# Mutations in a minibinder against a *Kyrpidia spormannii* protein

The target was the polymerase nucleotidyl transferase domain-containing protein from *Kyrpidia spormannii*.

Target sequence: MAMNSLERLKFFGPRHRTYVCLVLERVQKYYADRLLAFAIYGSYARRENRMNSDLDLLIVLREASIRRERIEEFITEVEMFCESEAQELYEQDGVLCDLSPMLLVEEEALQFQPIYSQI

Starting binder sequence: MSEEAIKRAKEYLIERIKKAIERLKESPDSKDLFKVYRAYRRALVLMVYENDDYPPEIEAARKRVAKAFLGGKNRADLIKALEDLAEALRQ

The two are predicted to dock like this:
């Protein structure tokens, strides 16, 4: 896993941890050898996340289509794949974990700094 | 990013908000609430990917929808927040 710090994150219960783990595993499995870098950033990385905080994901790909197609692919293949678990998390535990991916190709990531450099 | 693509994404989002409001007024089931919210959220995410520069009033209205959904066993609050967002988008 590009993230090896899952144990350092703050969760509001076991379903929350399980859902995030499912998402991370699905990203790795789906993008496979296209995946150059993968990280959680933002409030989750700082342990400042609340029950309604977005899960901010940095996903750097070897190659990718135009921006709209990247996000459509993520929605279809990652978000929708995990959606029943997201629904149970919300209904059972009151945790709303919306996914917020930043999908970059390697070239773009070399030019990009601000969001994931904060702790 | 063309201005026409942004306009079409915005119009799509407004239409999905209207459908969400209609569904919320007709459906009693709390399981429908999550599905309605996430369908709206996916339309919102598509619009955000087409347009990097949101007016502050749009961002504020979006946050009120998320807050109403999280706190909301009260469909009226969620409907009001969605109506406010749709109106802000038409400006």

Nothing was measured in a laboratory; all structures and outcomes are computational predictions.

## 1. R38M, D52L and L70V

The candidate carrying R38M, D52L and L70V was predicted to destabilize binding relative to the starting design, which remained the incumbent. In helix 2, M38 packed against target E79 but gave up arginine's salt bridges to E83 and D98. Loop residue 52 lost its salt bridge to target R67, while V70 in helix 3 kept target N52 and added L96. Losing charge pairs at two sites together may have been the cost.

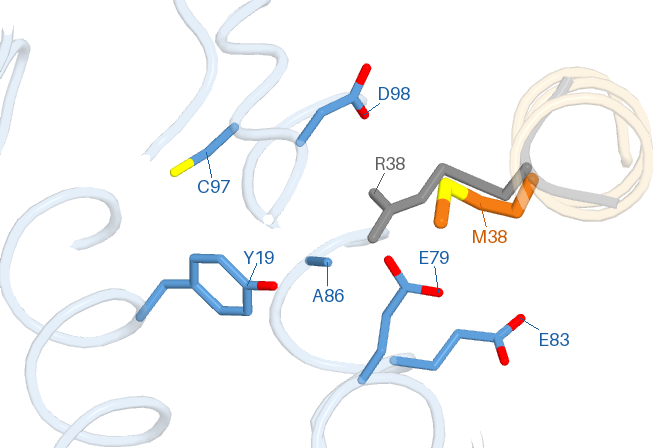
R38M near target E79, E83 and D98, with the old side chain gray, the new one orange and target residues blue. Here and below, any dashes link polar atoms that lie close in one sampled model; the text follows the consensus of the predictions, so the two can differ.

## 2. K18E, R38M and Y54V

K18E, R38M and Y54V together were computed to be roughly neutral for binding, and the incumbent stayed. Binder positions 18 (helix 1) and 54 (a loop) had no stable target contacts before or after. M38 again traded its salt bridges for packing on target E79, suggesting that R38M alone did not account for the first result.

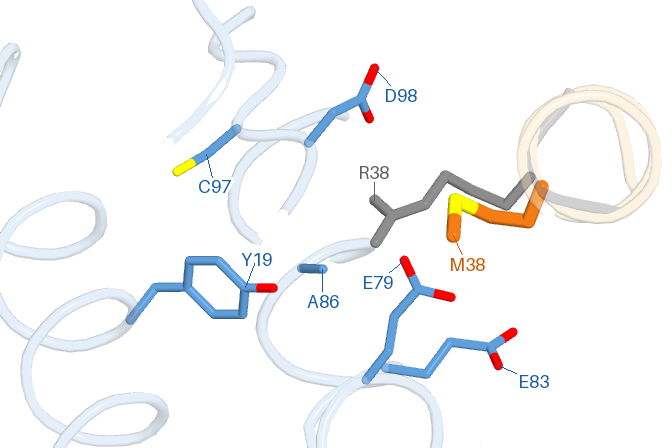
R38M with target Y19, E79, E83 and D98.

## 3. S30K, R41Y and A66S

The S30K, R41Y, A66S variant showed much better predicted binding and became the incumbent. In helix 2, Y41 gave up arginine's salt bridges to target D54 and D98 but still packed on D98 and hydrogen-bonded to the L99 backbone. S66 in helix 3 added a hydrogen bond to target N52, whereas K30, like serine, only grazed target E91. Binder R38 also gained a hydrogen bond to target Y19. A firmer aromatic fit and the new hydroxyl at 66 may both have contributed.

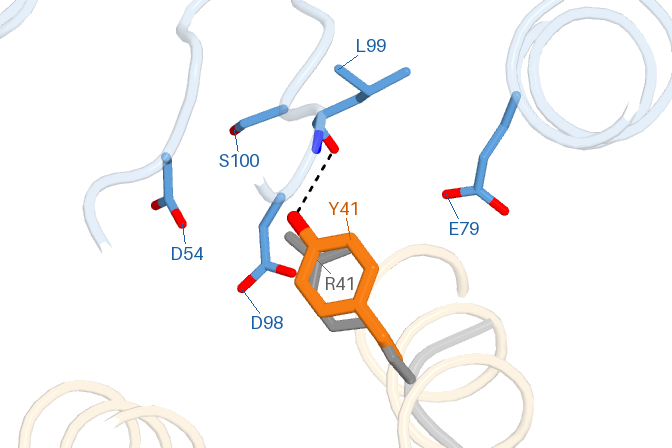
R41Y with target D54, D98 and L99.

## 4. Y37F, R42Y and L70Y

Introducing Y37F, R42Y and L70Y sharply lowered predicted affinity, and the candidate was discarded. No reliable binding pose emerged. In the incumbent, Y37 in helix 2 had hydrogen-bonded to target D98, which the phenylalanine side chain cannot do. R42 had paired with target E79 and E83, and L70 had rested against target M51, N52 and V95. Lost polar contacts or crowding by the new rings could explain the result.

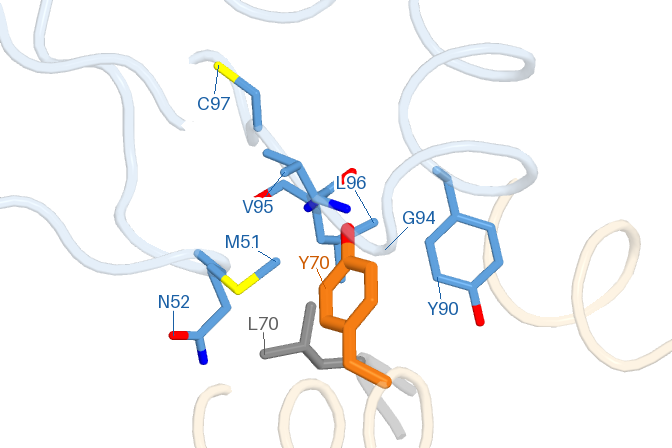
L70Y laid onto the incumbent's pose, near target M51, N52 and V95.

## 5. K31R, F34I, Y49I and E50M

With K31R, F34I, Y49I and E50M in helix 2, binding was expected to weaken greatly, so the incumbent was kept. The binder adopted a different pose. F34 had packed on target E83, A86, Q87, Y90 and L96, whereas I34 only brushed I71. Position 49 lost its contacts with target R67, I71 and L103, and position 31 its backbone hydrogen bond to target Q87. M50 made no lasting contact. The smaller, branched isoleucine probably could not cover the surface that F34 had.

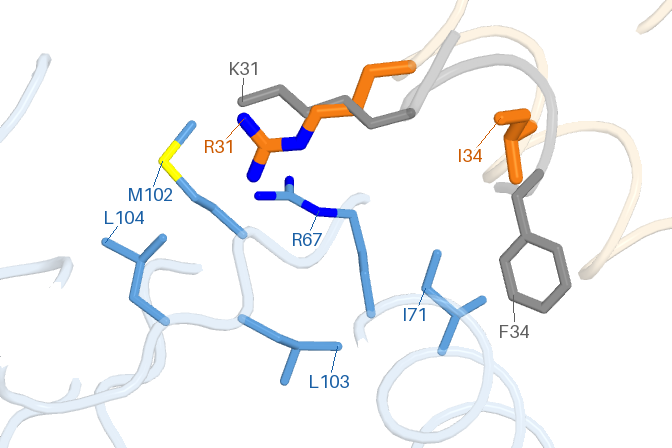
F34I and K31R near target I71 and M102, with the old binder laid onto the new pose.

## 6. F34K, Y49I and S66I

The combination of F34K, Y49I and S66I was predicted to be strongly destabilizing for binding and was not retained. No dependable pose was found. Lysine put a charge where F34 had packed on a partly nonpolar target patch, and I66 lacked the hydroxyl that had bonded to target N52. As in candidate 5, positions 34 and 49 changed together, so their effects could not be separated.

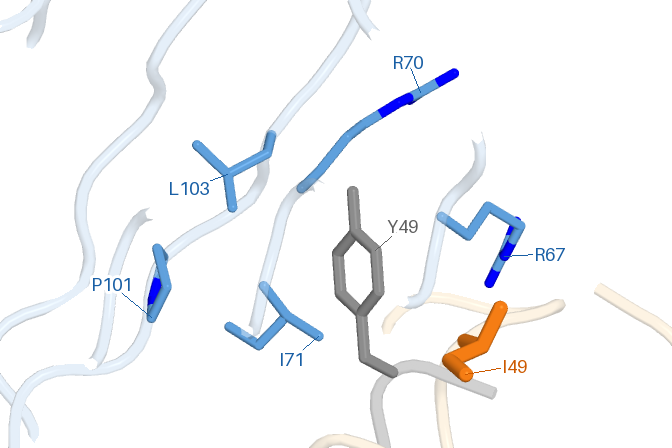
Y49I laid onto the incumbent's pose, near target R67, I71 and L103.

## 7. K30Q, F34Y and R42I

K30Q, F34Y and R42I were computed to be highly unfavorable for binding, leaving the incumbent in place. The pose shifted, and Y34 packed on target I71 instead of the patch around A86 and Y90. I42 still packed on target I75 and M80 but could not form salt bridges to E79 and E83. Q30 lost a marginal contact with target E91. Either the added hydroxyl at 34 or the missing charge at 42 may have displaced the helix.

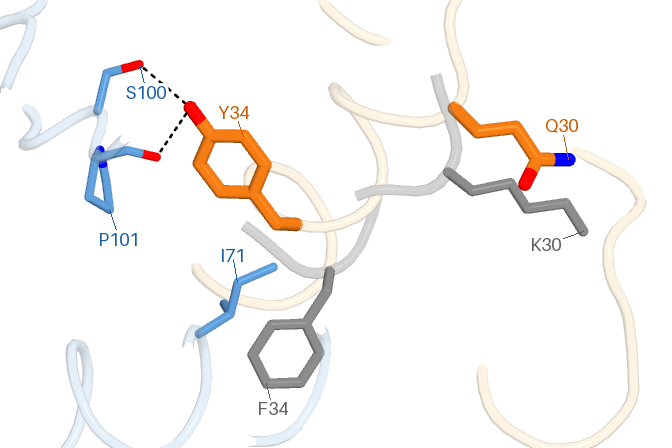
F34Y and K30Q with target I71, S100 and P101, the old binder laid onto the new pose.

## 8. V45Q, Y49A, D52L and R90E

The V45Q, Y49A, D52L, R90E variant showed better predicted binding and replaced the incumbent. In helix 2, V45 had packed only on target I71. Q45 kept that contact, reached I75 and hydrogen-bonded to E79 and the L99 backbone, consistent with a longer side chain whose amide could satisfy nearby polar groups.

A49 retained only target I71, L52 lost the salt bridge to target R67, and binder position 90 in helix 4 stayed off the interface. Binder K30 gained a hydrogen bond to the target E91 backbone. Q45 was the likeliest source of the gain, although it was not tested alone.

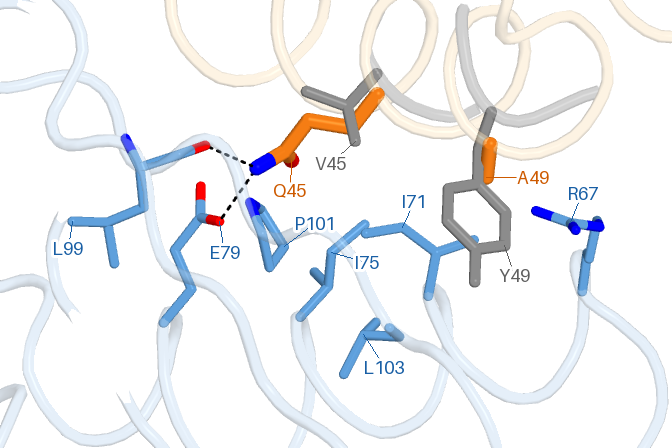
Y49A and V45Q with target R67, I71, I75, E79 and L99.

## 9. Y37H, L44Y and L70V

Introducing Y37H, L44Y and L70V left predicted affinity about the same, and the incumbent stood. H37 preserved tyrosine's packing on target L96 and D98 and its hydrogen bond to D98, suggesting that another ring able to donate a hydrogen bond could serve. V70 kept target M51 and N52 but lost V95. Position 44 in helix 2 had no stable target contact with either residue.

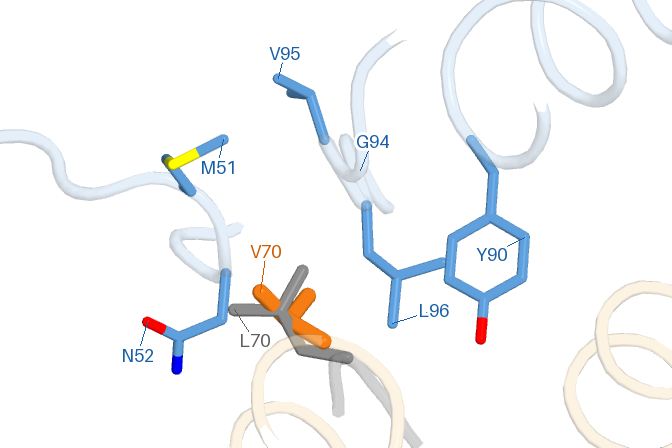
L70V with target M51, N52 and V95.

## 10. M1S, L33R and L46I

With M1S, L33R and L46I, binding was expected to improve, and this candidate became the incumbent. In helix 2, position 46 switched from packing on target E72 to packing on R68, and R33 lost leucine's slight touch on target Y90. The N-terminal residue remained off the interface. These small contact changes did not clearly explain the gain.

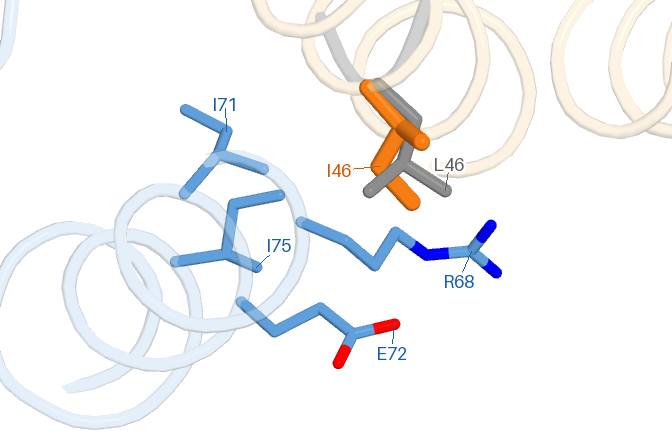
L46I with target R68, I71, E72 and I75.

## 11. Y41H, I46D and A49W

The candidate with Y41H, I46D and A49W was predicted to destabilize binding severely and was dropped. It yielded no credible pose. The shorter histidine may have missed the target L99 backbone that Y41 had reached. Aspartate removed the nonpolar surface that I46 had laid against target R68, and tryptophan added considerable bulk where A49 had met target I71.

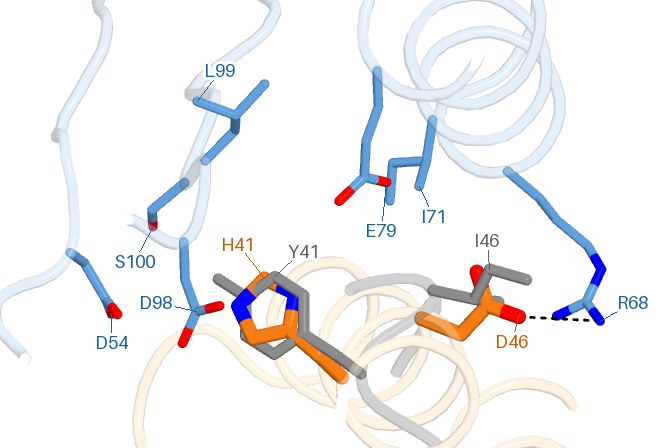
Y41H and I46D with target R68, D98 and L99.

## 12. Y41V, I46S and A49F

Y41V, I46S and A49F were also computed to be very unfavorable for binding, and the incumbent was unchanged. Again no pose could be assigned with confidence. The valine side chain could not hydrogen-bond to target L99, and serine offered little packing against target R68. Since earlier incumbents had accommodated tyrosine at 49, the size of F49 alone was a less persuasive explanation.

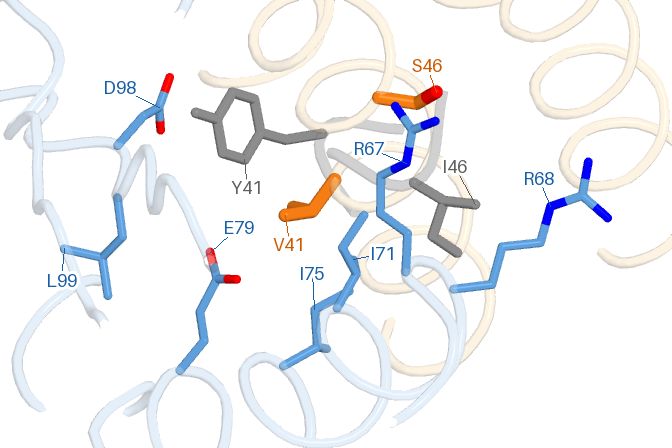
Y41V and I46S with target R68, D98 and L99.

## 13. R8A, K35Y and F69N

The R8A, K35Y, F69N variant showed far poorer predicted binding and was set aside. F69 in helix 3 had packed on target Y90 and L96 and made a backbone hydrogen bond to Y90; N69 held none of these contacts. The pose shifted, and binder F34 lost target A86 and Q87. Position 8 in helix 1 was off the interface, and K35 had only skimmed target Q87, so removal of the ring at 69 was the most plausible cause.

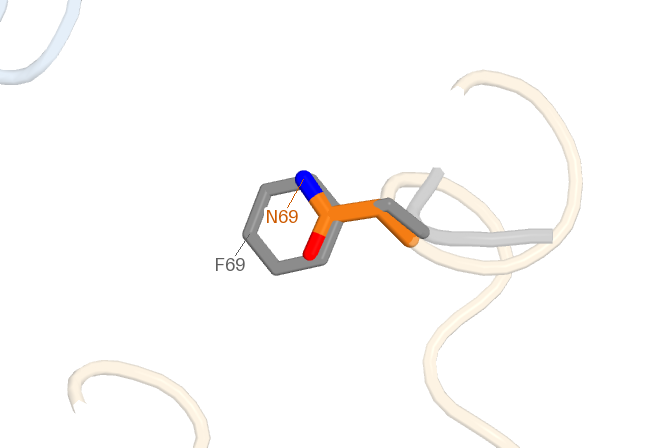
F69N, with the old binder laid onto the new pose and no target residue close enough to be drawn.

## 14. R8Q, R38N and I46L

Introducing R8Q, R38N and I46L greatly reduced predicted affinity, so the incumbent remained. R38 had formed salt bridges with target E79, E83 and D98, whereas N38 only packed on M80 in a shifted pose. L46 still met target R68, and Q8 made no stable contact. Because methionine had been tolerated at 38 in candidate 2, side-chain length may have mattered as well as charge, although that test used an earlier incumbent.

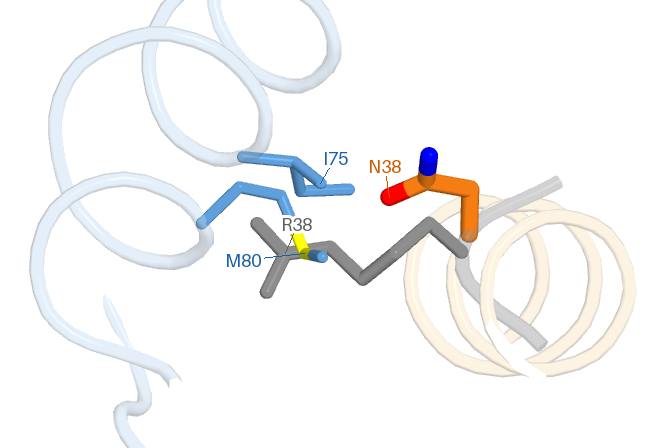
R38N near target I75 and M80, with the old binder laid onto the new pose.

## 15. F34Y, Y37W and K63I

With F34Y, Y37W and K63I, binding was expected to weaken markedly, and the candidate was not adopted. No reliable pose was obtained. K63 in helix 3 had made only glancing contact with target N52, whereas F34 and Y37 had packed on adjacent target surfaces around Y90 and L96. Enlarging both aromatic side chains may have crowded this region.

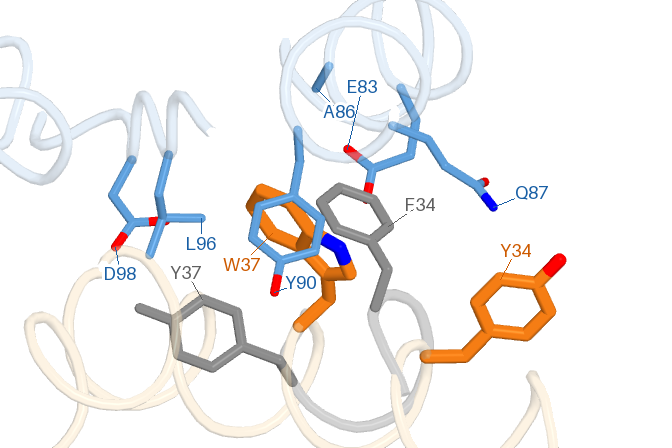
F34Y and Y37W laid onto the incumbent's pose, near target A86, Q87, Y90, L96 and D98.

## 16. F34N, Q45I, I46Y and G72L

The set of F34N, Q45I, I46Y and G72L was predicted to be strongly destabilizing for binding and did not displace the incumbent. It produced no trustworthy pose. N34 lacked the ring that had packed on target A86, Q87 and Y90, and I45 could not reproduce glutamine's hydrogen bonds to target E79 and L99. Y46 added bulk near target R68, and L72 replaced a flexible loop glycine near target Y90. Any of these could have contributed.

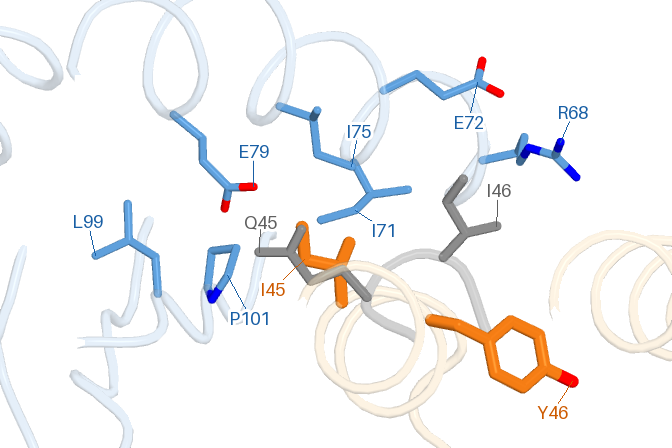
Q45I and I46Y laid onto the incumbent's pose, near target R68, I71, E79 and L99.

## Final design and target preferences

Candidate 10 was the best overall, with far better predicted binding than the starting design and a confidently modelled interface. It carried S30K, R41Y and A66S from candidate 3; V45Q, Y49A, D52L and R90E from candidate 8; and its own M1S, L33R and L46I.

Final binder sequence: SSEEAIKRAKEYLIERIKKAIERLKESPDKKDRFKVYRAYYRALQIMVAENLDYPPEIEAARKRVSKAFLGGKNRADLIKALEDLAEALEQ

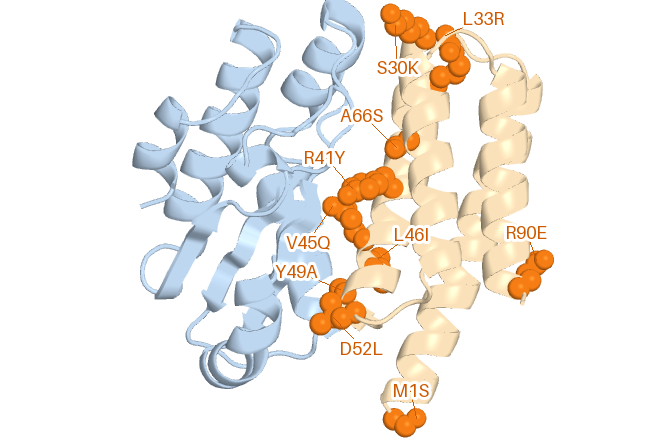
The final complex, with the target pale blue, the binder pale orange and side chains that differ from the start as orange spheres.

Because mutations came in groups, preferences at single positions remained inferences. The predictions favored an interface carried by binder helix 2 and supported by helix 3. Phenylalanines at 34 and 69 covered the target surface around Y90, and every candidate that replaced either fared much worse. Arginines at 38 and 42 suited the target's acidic E79, E83 and D98, although methionine was tolerated at 38 in the starting design.

Neutral hydrogen-bonding side chains were favored at four binder positions: tyrosine or histidine at 37 for target D98, tyrosine at 41 for the L99 backbone, glutamine at 45 for E79 and L99, and serine at 66 for N52. Modest nonpolar residues suited the edges, with isoleucine at 46, alanine at 49 and leucine or valine at 70.

The predictions argued against altering either phenylalanine, removing the charge at 42, placing a short side chain at 38, or shortening 41 while making 46 polar.